# Reading a nanobody's interface with a DUF1934 protein, mutant by mutant

The target is a DUF1934 domain-containing protein from Floricoccus, or possibly one domain of it: MKIKIKNIVLADGEEEVIEQIHDGQVVEKNGWIYLTYVDEEGFKNVIKLNDESLMLTRFAEQNTKMNFILGQAEATIMTPVGVQFLTTDTSRFEKNGNHVKIDYSLNQNNFKFADYKLEIGFDL

The starting binder is a 115-residue nanobody: QVQLQESGGGLVQAGGSLRLSCAASGSRFRLSDNTWYRQAPGKQREWVATMLFNDVAAYASSVEGRFTLSRDNAKNTVYLQMNSLKPEDTAVYYCNLFPPLREYWGQGTQVTVSS

Folding the sequences together gives this model.
Amino acid sequence: MKIKIKNIVLADGEEEVIEQIHDGQVVEKNGWIYLTYVDEEGFKNVIKLNDESLMLTRFAEQNTKMNFILGQAEATIMTPVGVQFLTTDTSRFEKNGNHVKIDYSLNQNNFKFADYKLEIGFDL
Amino acid sequence: QVQLQESGGGLVQAGGSLRLSCAASGSRFRLSDNTWYRQAPGKQREWVATMLFNDVAAYASSVEGRFTLSRDNAKNTVYLQMNSLKPEDTAVYYCNLFPPLREYWGQGTQVTVSS
């Protein structure tokens, strides 16, 4: 199974494109789709999604959990100095079959760090 | 996997100082937490210090009070100032930058502290 992730980061007038292709597993259960893969750094990732929401969890030395739903949701990063609490603000969530498009900003205390355009494609 | 440039390592006498630099390009730096690790021969990699993108920092107890992190967002560069160096600080020092969803590593810079 191929899982394709493209994320365009827009900050300070600059654009960075991050593209990743992973071999992984796709399981559909109880109306949820679960994507699991090991990334290039060797860490397990789990994406849980349906037509309206997506949660990404990366199991690493600095565990990351990001939630996406139209409007605001919580994101957390576990660091050696404690848990870093952030907010996603999602303006676009579209799922067309096995292709998901999420436009969001990442924020802390009303300060926006960047805008993102995230695309995830997977095979069933 | 290597997208960072570390510099500032070298040989120094005990009690001396070195300043390590870690430079990155683009927006990845401003959004990233910076962590330094070190690894001595035959030992596991150990955490040295972390500075979050909001400038909150913490240090390993073995270096607290001697090492200081700083950042220059205009130059996309973080610095590890190492003072009062001891022979046990001898190691390869690695810079890590972690924007959400991906991390980046430098190749390492050797620090050698002679007695």

Residues are numbered sequentially along each chain, not by an antibody scheme. The site lies mostly on the target's β-strands and nearby loops. The binder's CDR1 reaches the target's acidic D12 and E16, along with F113 and A114. CDR2 meets the target's T79–V81 loop and a patch around L86 and F113. CDR3 lies against the target's hydrophobic L56, M66 and I77 and forms a salt bridge with its R58.

All structures and effects here are unverified predictions from a model, not measurements. Each mutant is compared with the template, the best design so far, and replacements are always in the binder.

## T35L

T35, in CDR1, only grazes the target's Q62. If the binder takes on T35L, its engagement with the target will likely be impaired. The model cannot place this mutant reliably, and the template stands. So faint a contact explains little, though a larger side chain might disturb the nanobody's own packing.

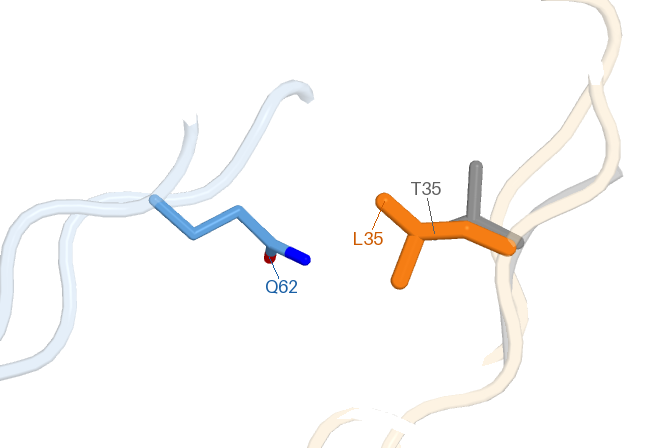
T35L near the target's Q62, laid onto the template's pose, with the old side chain in gray, the new one in orange and target residues in blue. Each close-up shows one of several predicted models, with close polar atoms joined by dashes; the text follows the consensus of the predictions, so the two can differ.

## F53I + R102I

F53, in CDR2, rests against the target's Q84, L86 and F113, while R102, in CDR3, brushes its I18 and Q20. The predicted effect of the pair on binding is positive, and this mutant becomes the template.

I53 keeps only F113, but I102 settles onto I18 and Q20. The binder's L101 also reaches the target's L118, while T50 loosens from P80. Isoleucine plausibly suits the nonpolar I18 better than a charged arginine does, although neither replacement is tested alone.

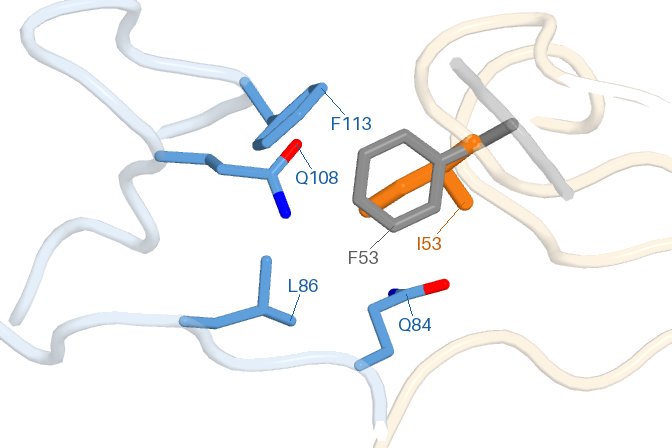
F53I with the target's Q84, L86, Q108 and F113.

## S27A + I53K + F98W

S27, in CDR1, skims the target's E14. I53 leans on the target's F113, and F98, in CDR3, on its T64 and I77. The model predicts greatly impaired binding and finds no dependable pose, so the template is unchanged. A charge beside F113 or a bulkier ring at 98 could be responsible, but this mutant cannot separate the causes.

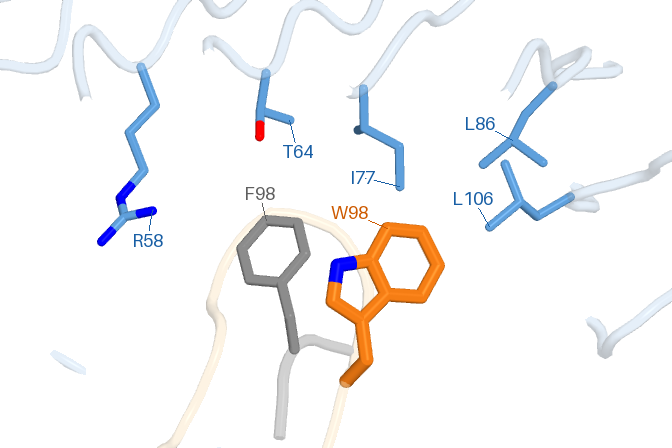
F98W with the target's R58, T64, I77, L86 and L106.

## L101T

L101, in CDR3, sits among the target's L56, M66 and L118. If the binder takes on L101T, its engagement will likely be severely impaired. No convincing complex emerges, and leucine stays. Threonine is shorter and carries a hydroxyl, so it probably underfills this hydrophobic pocket.

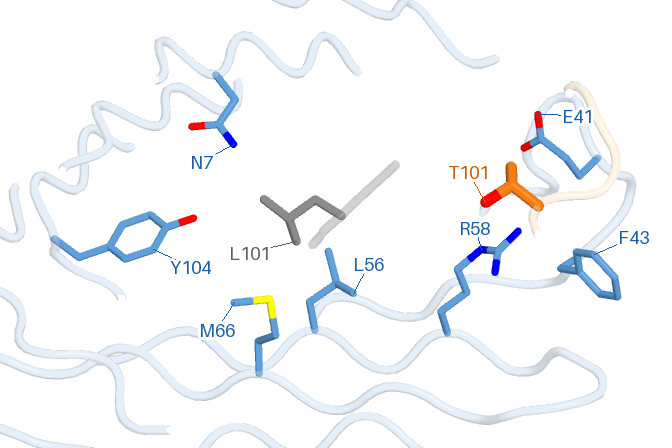
L101T laid onto the template's pose, with target residues including L56, R58 and M66.

## R28I + I53M + L101I

R28, in CDR1, forms a salt bridge with the target's E16. I53 touches the target's F113, and L101 its L56, M66 and L118. The predicted effect on binding is roughly neutral, and the template is kept.

I28 trades the salt bridge for nonpolar contact with V9 and I18, M53 adds L106, and I101 gives up L56. The binder's framework R45 also loses its salt bridge to the target's E61. Gains and losses may simply cancel.

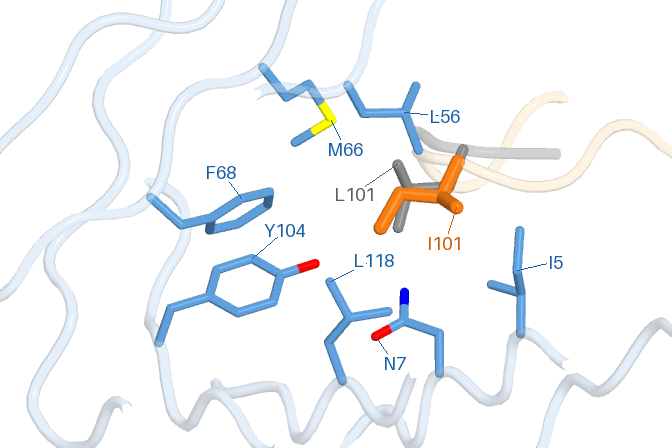
L101I with target residues including L56, M66 and L118.

## N54K

N54, in CDR2, hydrogen-bonds to the target's Q108. The model predicts much weaker binding and leaves the pose uncertain, so asparagine stays. Lysine is longer, charged and unable to accept a hydrogen bond, which may make it a poor substitute for a compact amide.

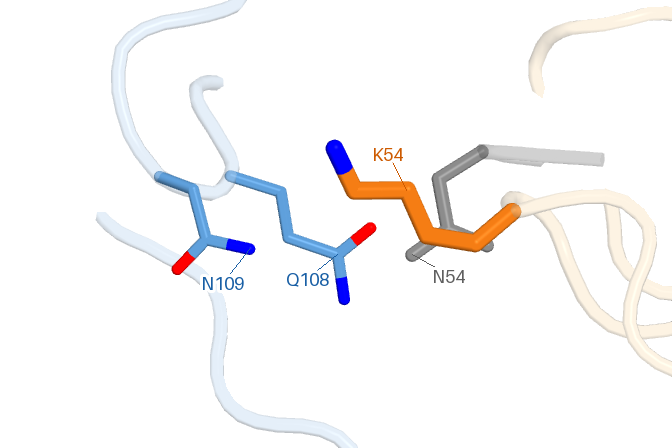
N54K with the target's Q108 and N109.

## T50D + I53L + L101I

T50, in CDR2, lies at the edge of the target's P80 and V81. I53 contacts the target's F113, and L101 its L56, M66 and L118. With these replacements, engagement will likely be impaired, and none is carried forward.

D50 hardly meets the target, and I101 again lacks L56. L53 adds L86 and a backbone hydrogen bond to Q84. Elsewhere the binder's R28 gains the target's A11 and D12, and P100 gains I77, but L31 loses F113 and R45 loses E61. A carboxylate beside a largely nonpolar loop is one possible cost.

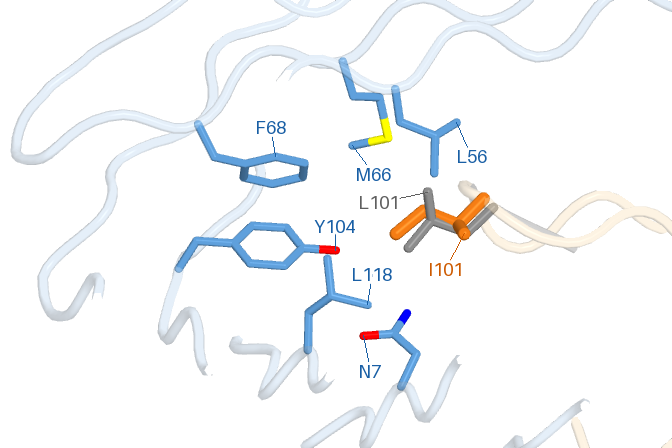
L101I with target residues including L56, M66, F68 and L118.

## F98W

F98 lies against the target's T64 and I77. The predicted effect of F98W on binding is strongly negative, with no trustworthy pose, and phenylalanine stays. The larger indole probably does not fit. This replacement alone could account for the earlier triple mutant's result, which therefore says little about S27A or I53K.

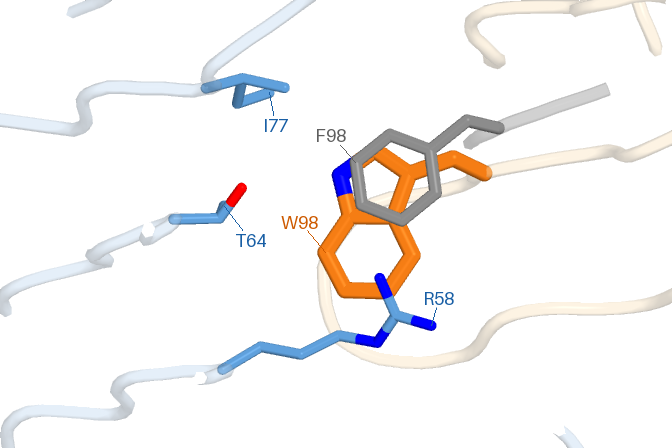
F98W with the target's R58, T64 and I77.

## Y104L

The binder's Y104, in CDR3, makes only glancing contact with the target's I18. The model predicts improved binding for Y104L, which joins the template.

L104 nestles against I18. The binder's P100 gains contact with the target's Y116 and a backbone hydrogen bond to N7, and T50 meets V81. The smaller side chain may let CDR3 seat more closely. The R45 salt bridge to the target's E61 disappears here too, so it seems dispensable.

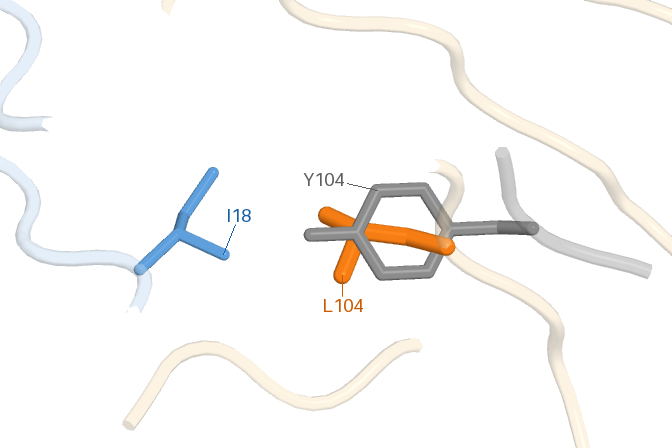
Y104L with the target's I18.

## A58Y

A58, in CDR2, touches the target's V81. If the binder takes on A58Y, its engagement will likely be enhanced, so this mutant becomes the template. Y58 has the same partner, and the binder's L31 picks up the target's A114. A broad ring probably covers more of the valine than a methyl group can.

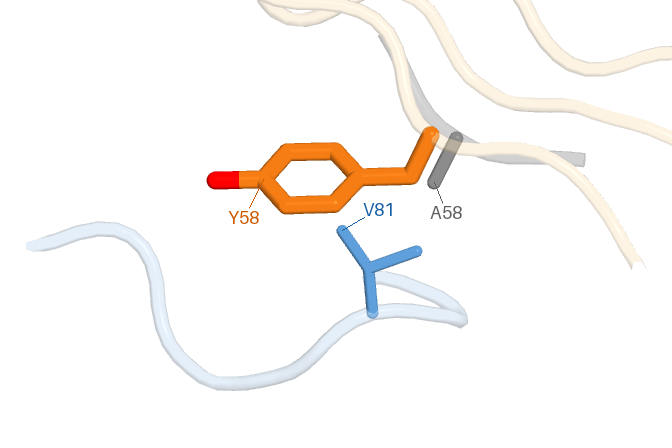
A58Y with the target's V81.

## D33I + P99F

D33, in CDR1, hydrogen-bonds to the target's Q84, and P99, in CDR3, rests on its I18. The predicted effect on binding is negative, and the template stands.

I33 loses the hydrogen bond and only skims I77 and T79, while F99 finds no partner beyond I18. The missing bond or the loss of proline's rigidity could each explain the result.

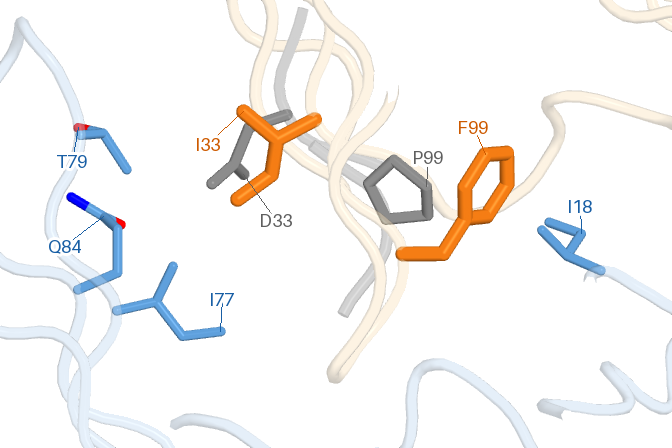
D33I and P99F with the target's I18, I77, T79 and Q84.

## R30S + P100L

R30, in CDR1, forms a salt bridge with the target's D12, and P100, in CDR3, touches its M66 and Y116. The model predicts essentially unaltered binding, and the template is kept.

S30 has no lasting contact, and L100 exchanges M66 for N7. The binder's V2 and E103 gain the target's I18 and E41, respectively. Either the salt bridge matters little or these gains offset its loss.

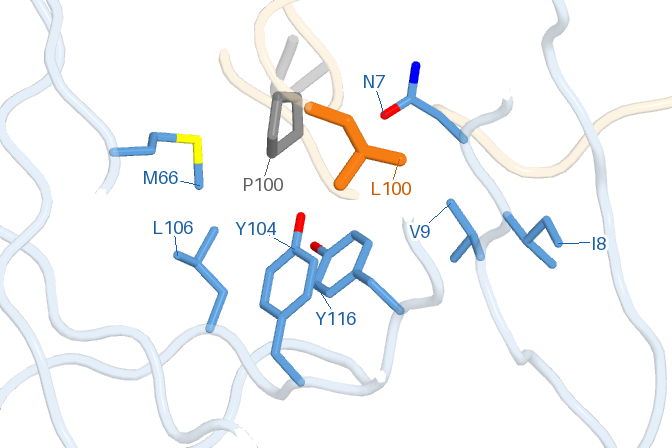
P100L with target residues including N7, M66 and Y116.

## T50M + P100L

T50 rests against the target's V81, and P100 against its M66 and Y116. With this pair, engagement will likely be greatly impaired, so neither is retained.

M50 shifts to T79 and P80, and L100 lies against M66, I77 and L106. The binder's R28 gains the target's I18, but L52 loses T79 and V81, and N54 loses F113. Since P100L was tolerated alongside R30S, suspicion falls on methionine displacing CDR2, though T50M is not isolated.

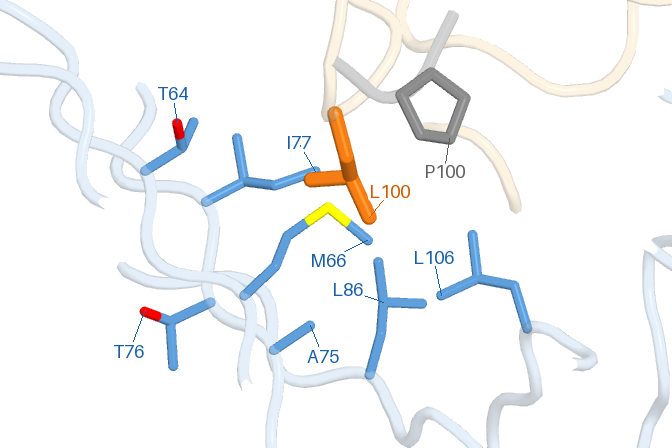
P100L with target residues including M66, I77 and L106.

## L101T

In the current template, L101 contacts the target's N7, L56, M66 and L118. The predicted effect of L101T on binding is negative, and leucine again stays. This time the model yields a pose, in which T101 keeps only L118. That supports the idea that threonine is too short and polar for the pocket.

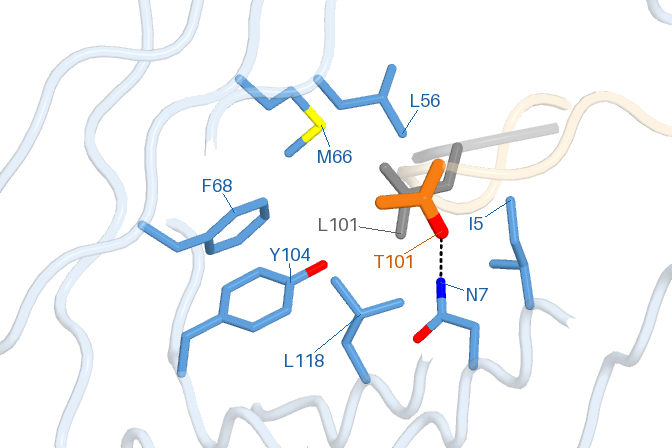
L101T with target residues including N7, L56, M66 and L118.

## F29V + R30S + L31V

In CDR1, F29 has no consistent partner, R30 pairs with the target's D12, and L31 touches its A114. The model predicts improved binding, and all three replacements enter the template.

V29 still makes no lasting contact, but S30 hydrogen-bonds to D12, and V31 fits against A11, F113 and A114. The binder's G26 gains a backbone hydrogen bond to the target's E16, R28 gains E14, and P100 gains L106, while N54 loses F113. Smaller side chains may let the loop lie closer, with the credit belonging to the set.

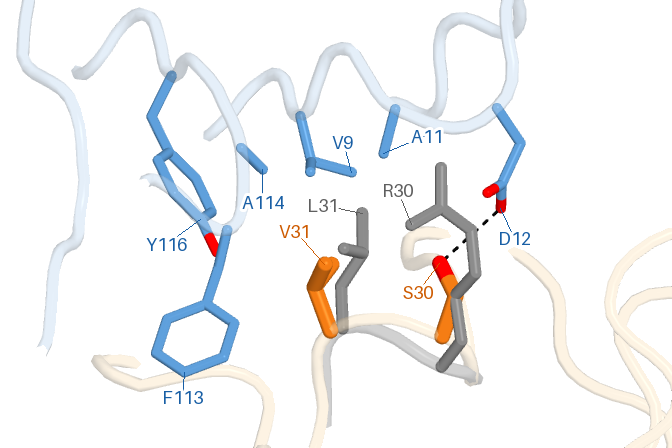
L31V and R30S with target residues including A11, D12, F113 and A114.

## F98L

F98 rests on the target's I77. If the binder takes on F98L, its engagement will likely be preserved, and the template keeps phenylalanine. L98 only brushes M78, while the binder's V31 and P100 lose the target's A11 and L106. These losses do not explain the neutral result, but the position seems to tolerate shrinking better than growing.

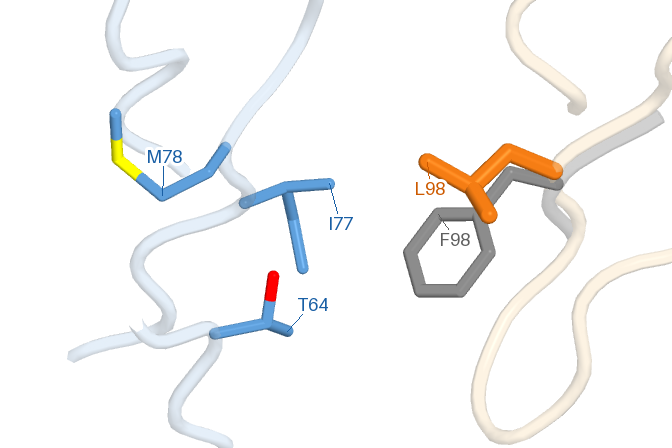
F98L with the target's T64, I77 and M78.

## S27V

S27 lightly touches the target's V9 and E16. The predicted effect of S27V on binding is about neutral, and serine stays. V27 reaches the target's I18, and the binder's I53 gains a backbone hydrogen bond to Q84. However, G26 loses its bond to the target's E16 and V31 loses A114, probably an even trade.

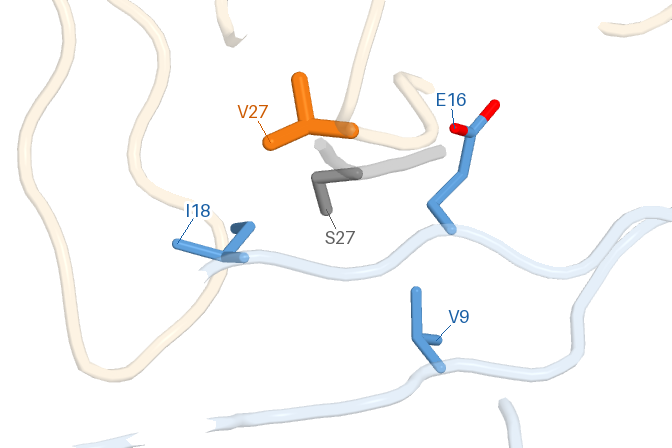
S27V with the target's V9, E16 and I18.

## S27Y + V31L + Y58K

S27 borders the target's V9 and E16, V31 contacts its A11, F113 and A114, and Y58 covers its V81. The model predicts impaired binding, and the template stands.

Y27 meets V9 and I18 and hydrogen-bonds to Y116. L31 keeps only A114, and K58 still touches V81. The binder's L101 gains the target's L56, and R28 gains hydrogen bonds involving backbone atoms with A11 and E16. Yet R28 loses E14 and its E16 salt bridge, and G26 loses its E16 bond. Bulk may unseat CDR1, or lysine may cover V81 less well than tyrosine.

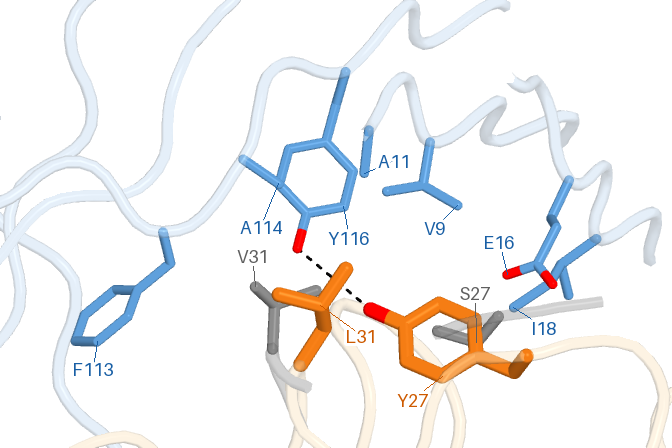
V31L and S27Y with target residues including V9, A11, E16, F113 and Y116.

## The resulting design

The best design carries F29V + R30S + L31V + F53I + A58Y + R102I + Y104L: QVQLQESGGGLVQAGGSLRLSCAASGSRVSVSDNTWYRQAPGKQREWVATMLINDVAYYASSVEGRFTLSRDNAKNTVYLQMNSLKPEDTAVYYCNLFPPLIELWGQGTQVTVSS

It is predicted to bind far better than the starting nanobody, and the model is confident in its interface.

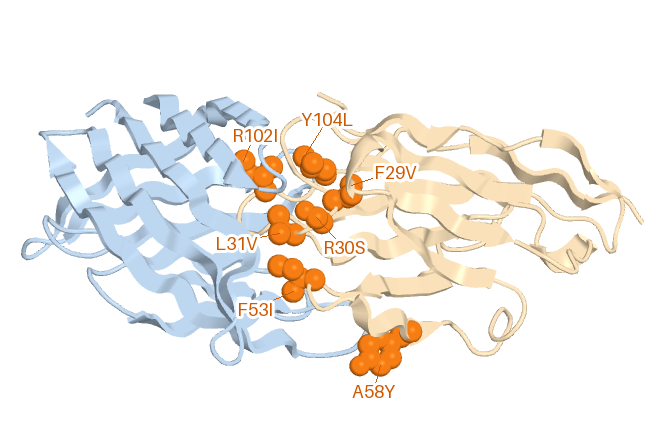
The whole final complex, with the target in pale blue, the binder in pale orange and side chains that differ from the start as orange spheres.

## What this target wants

In CDR3, the predictions favor moderately sized hydrophobic side chains. The binder's L101 fills the pocket at the target's M66 and L118, with P100 beside it on M66 and L106. I102 covers the target's I18 and Q20, and F98 its I77. Leucine is preferred to tyrosine at binder position 104. At the rim, the binder's E103 pairs with the target's R58, and W105 hydrogen-bonds to its E41.

In CDR1, they favor compact residues at 29–31 as a set, with V31 against the target's A11, F113 and A114. Polar groups serve the rest: R28 and S30 engage the target's D12, R28 and the G26 backbone its E16, and D33 its Q84.

Around CDR2, they favor nonpolar cover for the target's T79–V81 loop from W47, T50, L52 and especially Y58, with I53 against the target's F113.

The clearest replacements to avoid are F98W, L101T, N54K and T35L. Aspartate or methionine at 50, D33I + P99F, and S27Y + V31L + Y58K are also disfavored, though only as tested in combination. Throughout, the model favors side chains that fit without costing their neighbors contact with the target.